User: A glutamate on one helix of the target, a PTS system cellobiose-specific IIA component from Breznakia, hydrogen bonds to the backbone of an antibody loop. What can edits to this Fv teach about the site?

Target: MNEEIVEQAMTIILHAGNAKATVIEAMNAFVENNDVEMVKNKIDEAGKELGKAHEIQTSLLFDEMQGKDSKVGILMVHAQDHFMNAITIRDLANIMIQMAERKQ

Starting Fv: VH: QVQLVQSGAEVRKPGASVTVSCKTSGYTSDAGSNVWVRQAPGQGLEWMGVILLGVGKAYFAQKFKGRVTLTRDTSTSTVFMELSSLRSDDTAIYYCARTAFIINVRFPHSIVAFWGQGTLVTVSS VL: DIVMTQSPLSLPVTPGEAASISCRSSQSLVDFNGNTLLDWYLQKPGQSPQLLIYLASNRLTGVPHRFSGSGSGTEFTLKISRVEAEDVGVYYCMQDLAGYTFGQGTKVEIK

Folding the sequences together gives this model.
Amino acid sequence: MNEEIVEQAMTIILHAGNAKATVIEAMNAFVENNDVEMVKNKIDEAGKELGKAHEIQTSLLFDEMQGKDSKVGILMVHAQDHFMNAITIRDLANIMIQMAERKQ
Amino acid sequence: QVQLVQSGAEVRKPGASVTVSCKTSGYTSDAGSNVWVRQAPGQGLEWMGVILLGVGKAYFAQKFKGRVTLTRDTSTSTVFMELSSLRSDDTAIYYCARTAFIINVRFPHSIVAFWGQGTLVTVSS
Amino acid sequence: DIVMTQSPLSLPVTPGEAASISCRSSQSLVDFNGNTLLDWYLQKPGQSPQLLIYLASNRLTGVPHRFSGSGSGTEFTLKISRVEAEDVGVYYCMQDLAGYTFGQGTKVEIK
């Protein structure tokens, strides 16, 4: 197995997991403290973490463009699942905060 | 305010090398790409290469492979572009640019949003 | 490599008239996610390029509504509904699906 591909996949999973955890923790705290600004800051923090995962995806595309063999295994497919799940959680949290702002 | 500030104009002889620096201020993210583009007098924009700021990997347009080096100094938020084996047709304005990561679209994507002021490099005998 | 072809290369306009700039790619710019990876830049005289439109049709914040982008696949258009003096410069389309490739540029001038 290509060690670089495994490392890239695990790094995507790490950043996606960190982003998801950040948002979920912020929303749990929001239930208790109703602090919209804290959640907005955490959503931004998660966005930056997801940007790191996106950078790994970008490097894979550039590697392929330059003719490198970038064989995608099942581990990388799982990494993309984690990334998209974290994107979805962030998007939903963003919508929930917008709804909370309107009730004020 | 994201600002990209480039080093000053340079004059070089054919066969020499030149380094252009690009310092970013106002960044709130460690990830993204620094893109290098040049423009010869009276000509259009030409992509040279890109460096991924988080992972530190650089990629180059085929025309510039072997002559361009991109490096970064994370402690100063500065990227360096070195062009070697200069020729008279390398006379151009050299721009650095920086991507922004857009999450509020259907799917996440990076756009080249911020540009430096340009650096004139003149290659003459 | 993806080739980007702009037309026209020179576009003299009377102030208040509409302008239309075409850009064609040698292959589809639609990525696996369905995003159309085509951006439009304006380079005003003596200035750095500035982003106007991203993902074919999205105006960057602060760009006047007289600018609109359209197209998908391989054919793209930038329209300026009423050209103003400040719109003078060279307009470039750019793809970022595979590296970065600019069109040749379209010089918009007041005649």

Expert: The structures and binding effects here are all inferred by computation, not observed. Numbering is sequential along each chain; antibody residues carry VH or VL, and the rest are the target's. That glutamate is Glu55, held by VH CDR-H2. Each mutant is compared with the reference, the best design so far, initially the starting Fv.

User: VH Ala31 in CDR-H1 rests against Lys52, while VL Leu97 in CDR-L3 has no steady contact. How do VH Ala31 to Val and VL Leu97 to Val affect the bound state?

Expert: Its predicted stability is unaltered, so the reference stays. VH Val31 adds Gly51 and Glu55, and VL Val97 grazes Leu61 and Met65, apparently too little to matter.

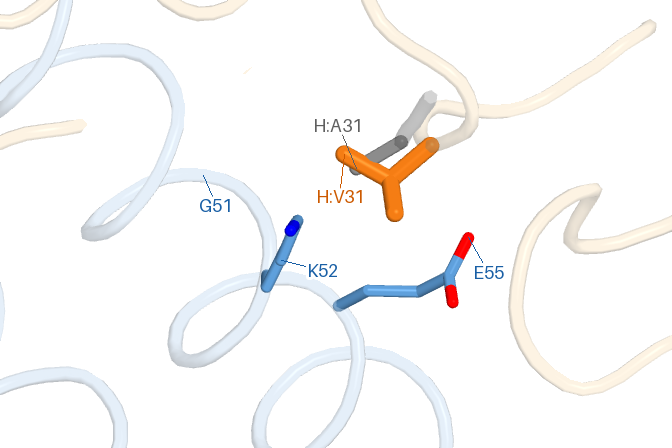
VH Ala31 to Val beside Gly51, Lys52 and Glu55, with the old side chain gray, the new one orange and target residues blue. Throughout, dashed lines are the polar contacts of just the one model drawn; only those that persist from model to model count as bonds in the text.

User: VH Ile103 in CDR-H3 packs against Gly47 and Arg90. Does VH Ile103 to Thr enhance binding?

Expert: No, predicted binding is about the same. The threonine meets Ile87 and hydrogen bonds to Arg90, perhaps trading one modest interaction for another.

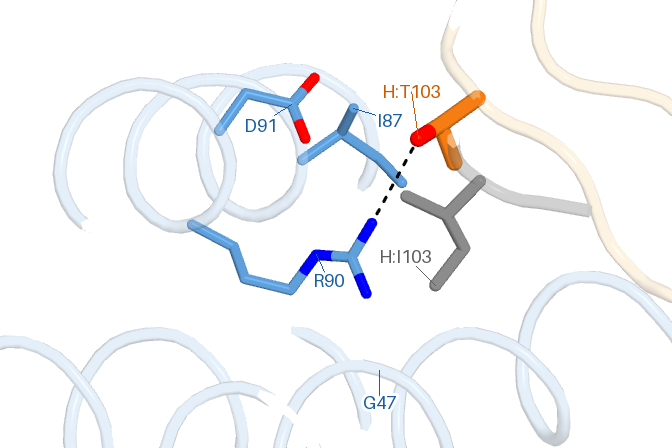
VH Ile103 to Thr with Gly47, Ile87, Arg90 and Asp91.

User: VH Gly32 in CDR-H1 skims Glu55, and VH Gly54 in CDR-H2 bonds to it through the backbone. Are VH Gly32 to His and VH Gly54 to His likely to make the antibody stickier?

Expert: No, it is predicted to be less sticky. Both histidines make backbone bonds to Glu55, and VH His54 packs against Lys52, but VH Pro108 loses Phe83. Added bulk may shift the fit, though neither edit is isolated.

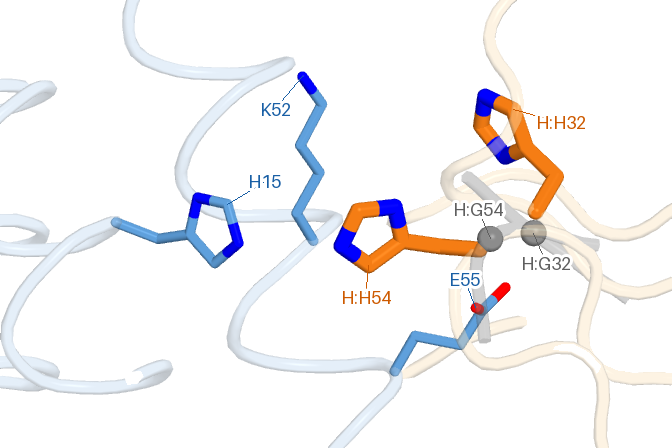
VH Gly54 to His and VH Gly32 to His near His15, Lys52 and Glu55.

User: VH Ser110 in CDR-H3 hydrogen bonds to His54. Compared with the reference, does VH Ser110 to Trp improve binding?

Expert: No, computed binding is on a par. The indole lies against Gly51 and His54 and bonds to the Gly51 backbone. Losing the serine's bond and the VH Pro108 contact with Phe83 may offset that.

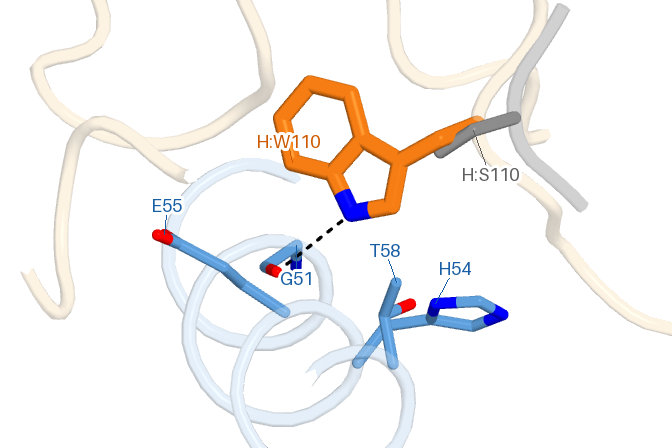
VH Ser110 to Trp with Gly51, His54, Glu55 and Thr58.

User: VL Ala98 in CDR-L3 touches Met65. What does VL Ala98 to Glu do to the bound state?

Expert: It is essentially unaltered in the prediction. The glutamate still touches Met65, and its charge finds no partner.

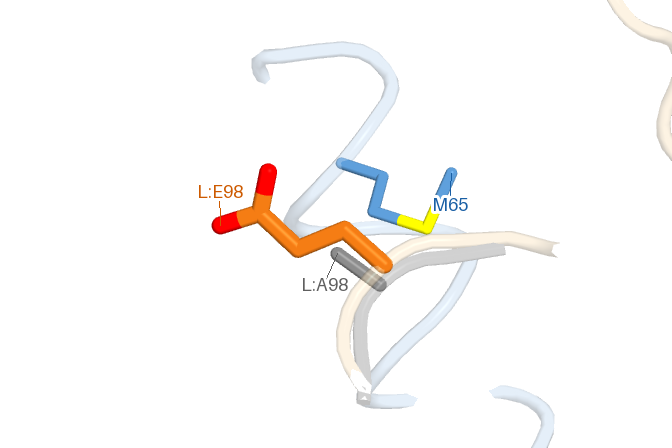
VL Ala98 to Glu beside Met65.

User: VH Phe101 in CDR-H3 sits against Leu50, Gly51 and His54. Does VH Phe101 to Tyr enhance binding?

Expert: No, it greatly reduces predicted binding. The ring keeps the same neighbours, while VH Ile103 loses Gly47. The contacts hardly explain so large a drop; possibly the hydroxyl is buried without room or a bonding partner.

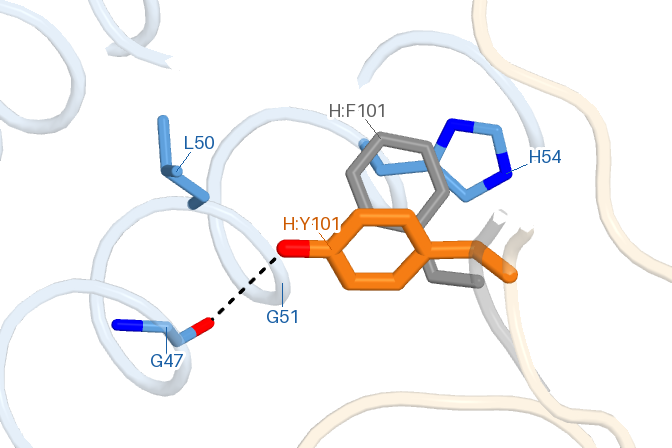
VH Phe101 to Tyr near Gly47, Leu50, Gly51 and His54, with the old binder laid onto the new pose.

User: VH Gly32 only brushes Glu55. Is VH Gly32 to Arg likely to make the antibody stickier?

Expert: No, less sticky in the model. The arginine forms a salt bridge with Glu55 and touches Gly51, yet CDR-H3 loses contacts with Gly47 and Phe83. As with histidine here, a large side chain may unsettle the neighbouring loop.

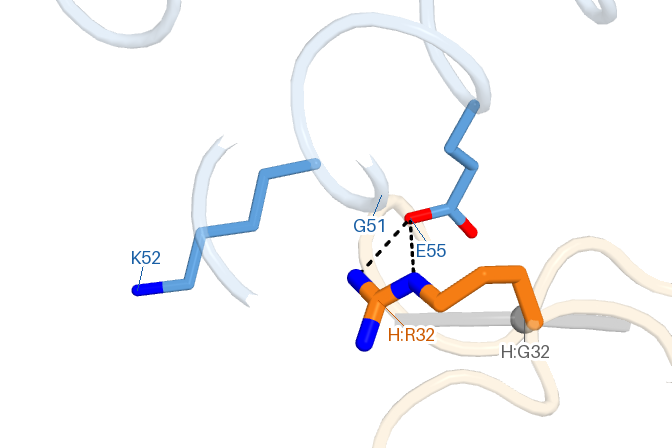
VH Gly32 to Arg with Gly51, Lys52 and Glu55.

User: VH Gly54 bonds to Glu55, VH Ile103 touches Gly47 and Arg90, and VH Ser110 bonds to His54. Do VH Gly54 to Phe, VH Ile103 to Thr and VH Ser110 to Trp together improve on the reference?

Expert: Yes, predicted binding improves, and this mutant becomes the reference. VH Phe54 keeps the backbone bond and packs against His15 and Lys52. VH Thr103 makes a backbone bond to Arg90, and VH Trp110 covers Gly51 and His54. Those last two edits are each neutral alone, which suggests the phenylalanine's added surface matters, but it may need their company.

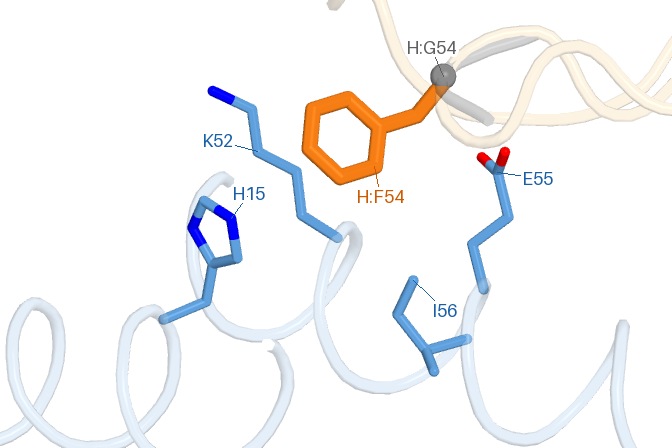
VH Gly54 to Phe among His15, Lys52, Glu55 and Ile56.

User: VH Ala31 now grazes Lys52 and Glu55, VH Leu52 in CDR-H2 packs against Glu55, Thr58 and Ser59, and VH Phe54 meets His15 and Lys52. How do VH Ala31 to Gly, VH Leu52 to Tyr and VH Phe54 to Tyr affect the bound state?

Expert: It is predicted to be destabilised. VH Gly31 only skims Glu55, VH Tyr52 exchanges Ser59 for Phe62, and VH Tyr54 gains a hydrogen bond to His15. VH Val55 also loses Ser59, so poorer seating of CDR-H2 is plausible, without implicating any single edit.

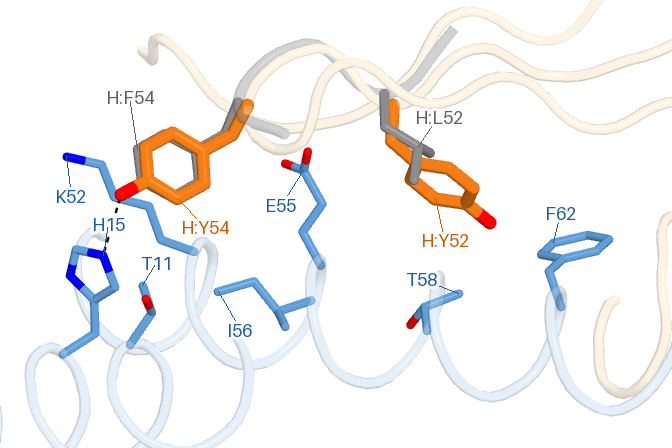
VH Phe54 to Tyr and VH Leu52 to Tyr with His15, Glu55, Thr58, Phe62 and nearby residues.

User: VL Phe32 in CDR-L1 makes glancing contact with Gln80. Does VL Phe32 to Ile enhance binding?

Expert: No, modelled binding is unaltered. The isoleucine has no steady contact, and the ring probably contributes little to begin with.

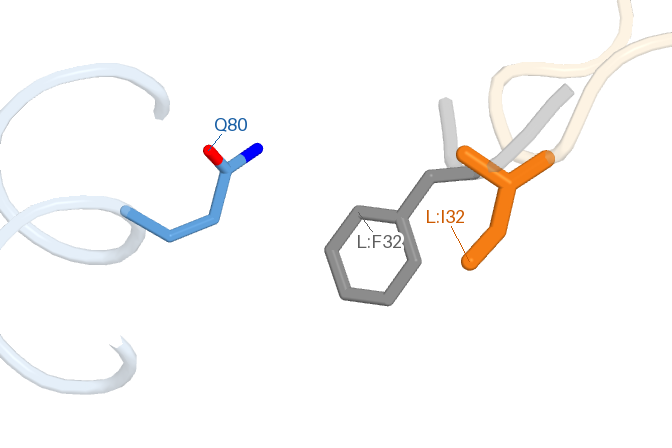
VL Phe32 to Ile near Gln80.

User: VH Gly32 now has a backbone bond to Glu55, and VL Gly99 in CDR-L3 skims Phe62 and Met65. Are VH Gly32 to Phe and VL Gly99 to Ile likely to make the antibody stickier?

Expert: No, the prediction is less sticky. VL Ile99 packs against Phe62, Met65 and Gln66, but VH Phe32 loses the backbone bond and VH Leu52 slips off Glu55. That fits crowding at VH position 32, although the VL edit could contribute.

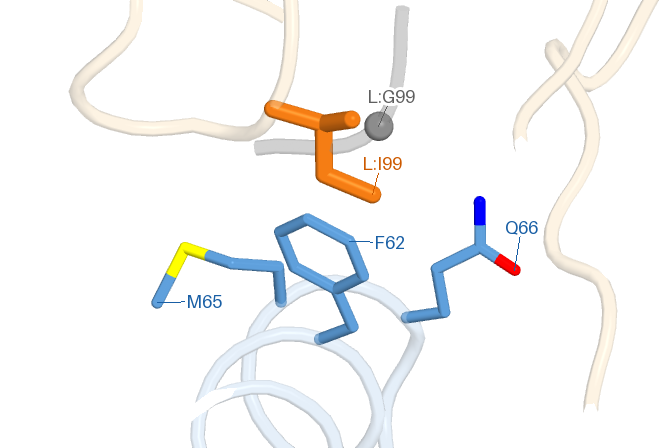
VL Gly99 to Ile beside Phe62, Met65 and Gln66.

User: VH Phe54 contacts His15 and Lys52, VH Val55 touches Glu55, Ile56 and Ser59, and VH Phe101 lies along Gly47, Leu50, Gly51 and His54. Do VH Phe54 to Ile, VH Val55 to Thr and VH Phe101 to Asp improve on the reference?

Expert: No, predicted binding declines. The backbone bonds to Glu55 survive and VH Thr55 adds a hydrogen bond, but VH Ile54 misses His15 and Lys52, and VH Asp101 scarcely reaches His54. Losing so much nonpolar packing probably outweighs the new bond.

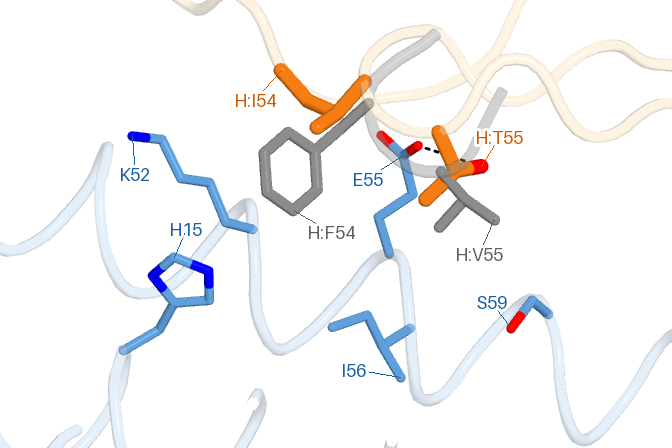
VH Phe54 to Ile and VH Val55 to Thr with His15, Lys52, Glu55, Ile56 and Ser59.

User: VH Ser33 in CDR-H1 has no steady target contact. What does VH Ser33 to Leu do to the bound state?

Expert: The modelled bound state is stabilised, making this the reference. The leucine reaches Thr58, and nearby CDR-H1 residues gain Lys48, Gly51 and Lys52, although some contacts with Ser59 and Phe62 go. It probably fills a gap and helps seat the loop.

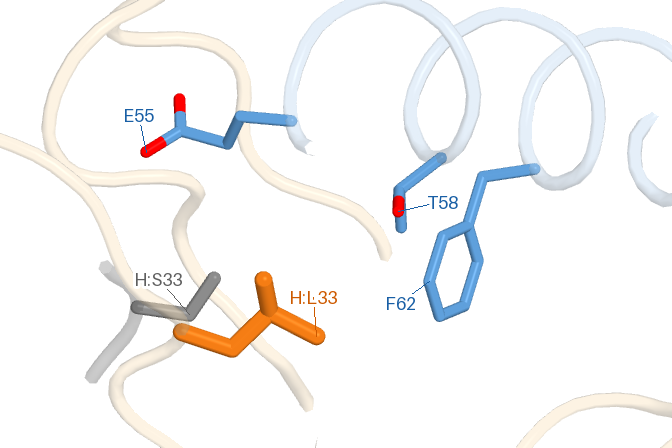
VH Ser33 to Leu near Glu55, Thr58 and Phe62.

User: VH Thr28 in CDR-H1 hydrogen bonds to Lys48, VH Phe107 in CDR-H3 touches His54 and Met84, and VL Ala98 grazes Met65. Do VH Thr28 to Phe, VH Phe107 to Trp and VL Ala98 to Leu enhance binding?

Expert: No, expected binding is much the same. VH Phe28 gives up the Lys48 bond, which VH Tyr27 takes over, VH Trp107 keeps only Met84, and VL Leu98 packs against Met65. VH Asp30 loses its salt bridge with Lys52, so gains and losses may cancel.

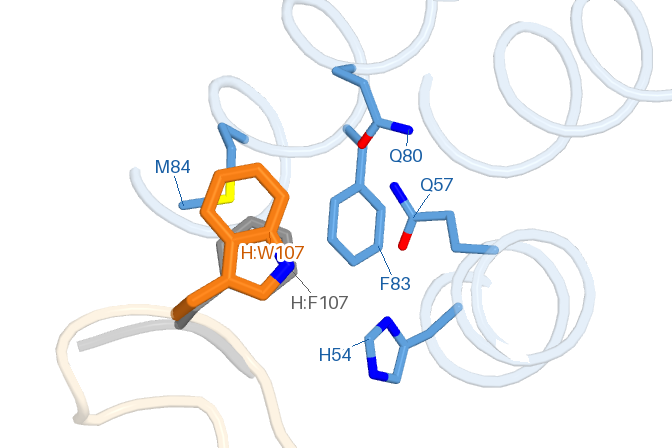
VH Phe107 to Trp with His54, Gln57, Gln80, Phe83 and Met84.

User: VL Ala98 just reaches Met65 in this reference. Is VL Ala98 to Glu likely to make it stickier?

Expert: No, the prediction is again unchanged. The glutamate leans on Met65 without forming a salt bridge, suggesting a tolerant edge position.

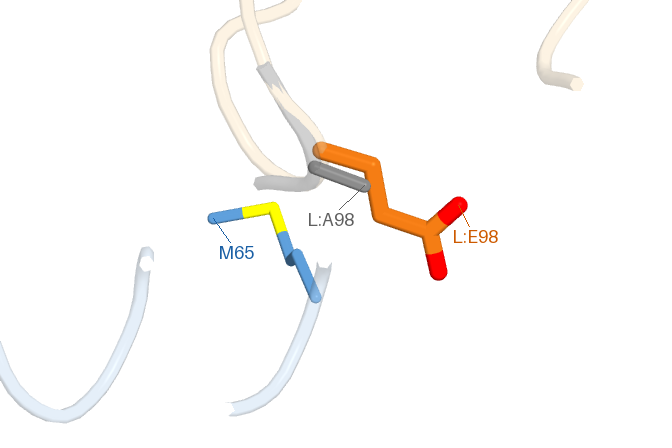
VL Ala98 to Glu next to Met65.

User: In CDR-H2, VH Val50 touches Phe62, VH Leu52 spans Glu55, Thr58 and Ser59, and the VH Leu53 backbone bonds to Glu55. Do VH Val50 to Leu, VH Leu52 to Ala and VH Leu53 to Phe improve on the reference?

Expert: No, computed binding declines. VH Leu50 and VH Phe53 preserve the old contacts, but VH Ala52 retains only Glu55. Like the mutant with tyrosine there, this hints that leucine fits best, though neither isolates the position.

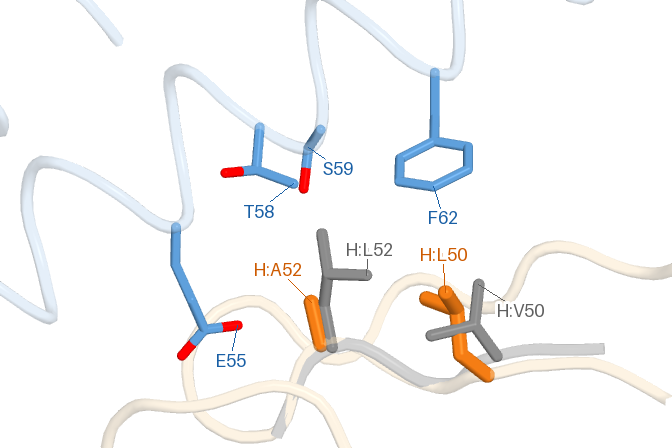
VH Leu52 to Ala and VH Val50 to Leu with Glu55, Thr58, Ser59 and Phe62.

User: VH Val105 and VH Arg106 in CDR-H3 have no steady contacts. How do VH Val105 to Gly and VH Arg106 to Gly affect the bound state?

Expert: It is predicted to be stabilised, and this becomes the reference. VH Gly105 stays clear, VH Gly106 brushes Met84, Ile87 and Asp91, and VH Pro108 moves from Met84 to His54. These contacts explain little; the glycines may let the loop settle more comfortably.

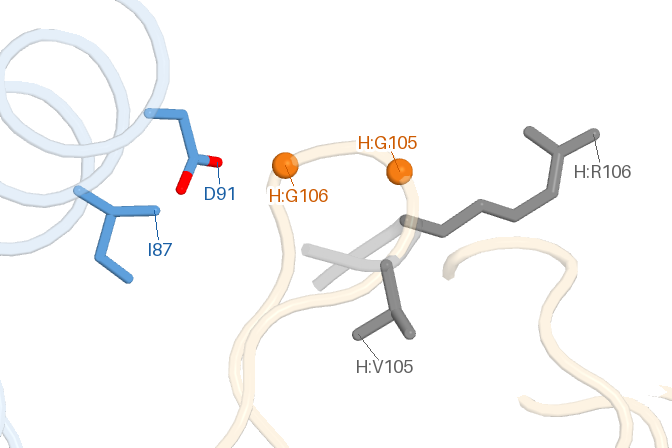
VH Arg106 to Gly and VH Val105 to Gly near Ile87 and Asp91, with the old binder laid onto the new pose.

User: Which design is best overall?

Expert: That last mutant, which is predicted to bind far better than the start. It carries Leu33, Phe54, Thr103, Gly105, Gly106 and Trp110, all in VH.

Final Fv: VH: QVQLVQSGAEVRKPGASVTVSCKTSGYTSDAGLNVWVRQAPGQGLEWMGVILLFVGKAYFAQKFKGRVTLTRDTSTSTVFMELSSLRSDDTAIYYCARTAFITNGGFPHWIVAFWGQGTLVTVSS VL: DIVMTQSPLSLPVTPGEAASISCRSSQSLVDFNGNTLLDWYLQKPGQSPQLLIYLASNRLTGVPHRFSGSGSGTEFTLKISRVEAEDVGVYYCMQDLAGYTFGQGTKVEIK

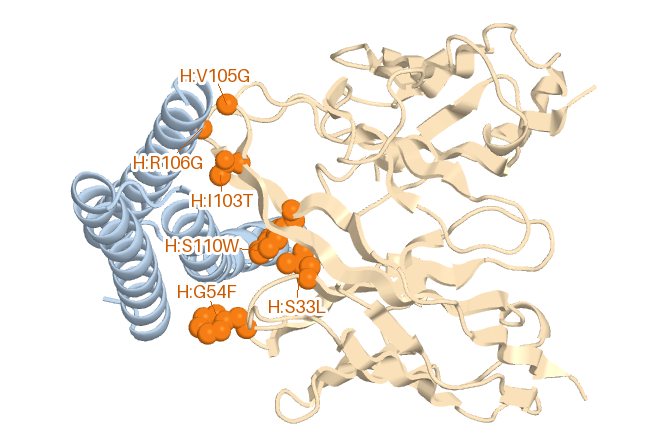
The whole final complex, with the target pale blue, the binder pale orange and side chains that differ from the start as orange spheres.

User: What does this target want from a binder?

Expert: The predictions favor an interface carried by VH, with Glu55 held by the backbone of VH Gly32 and VH residues 53 to 55. Around it they favor nonpolar packing: VH Leu33 on Thr58, VH Leu52 across Thr58 and Ser59, VH Phe54 against His15 and Lys52, and VH Phe101 over Leu50, Gly51 and His54. The cases for VH Leu52 and VH Phe54 rest on combined edits, as does that for glycines at VH 105 and 106.

Polar groups line the margins, where VH Asp30 pairs with Lys52, and VH Lys57 and VH Tyr59 bond to Asp63. VH 103, VH 110 and VL 98 tolerate quite different side chains.

The predictions argue against large residues at VH 32 and especially a hydroxyl on the VH 101 ring. A new salt bridge or hydrogen bond does not appear to repay disturbed packing.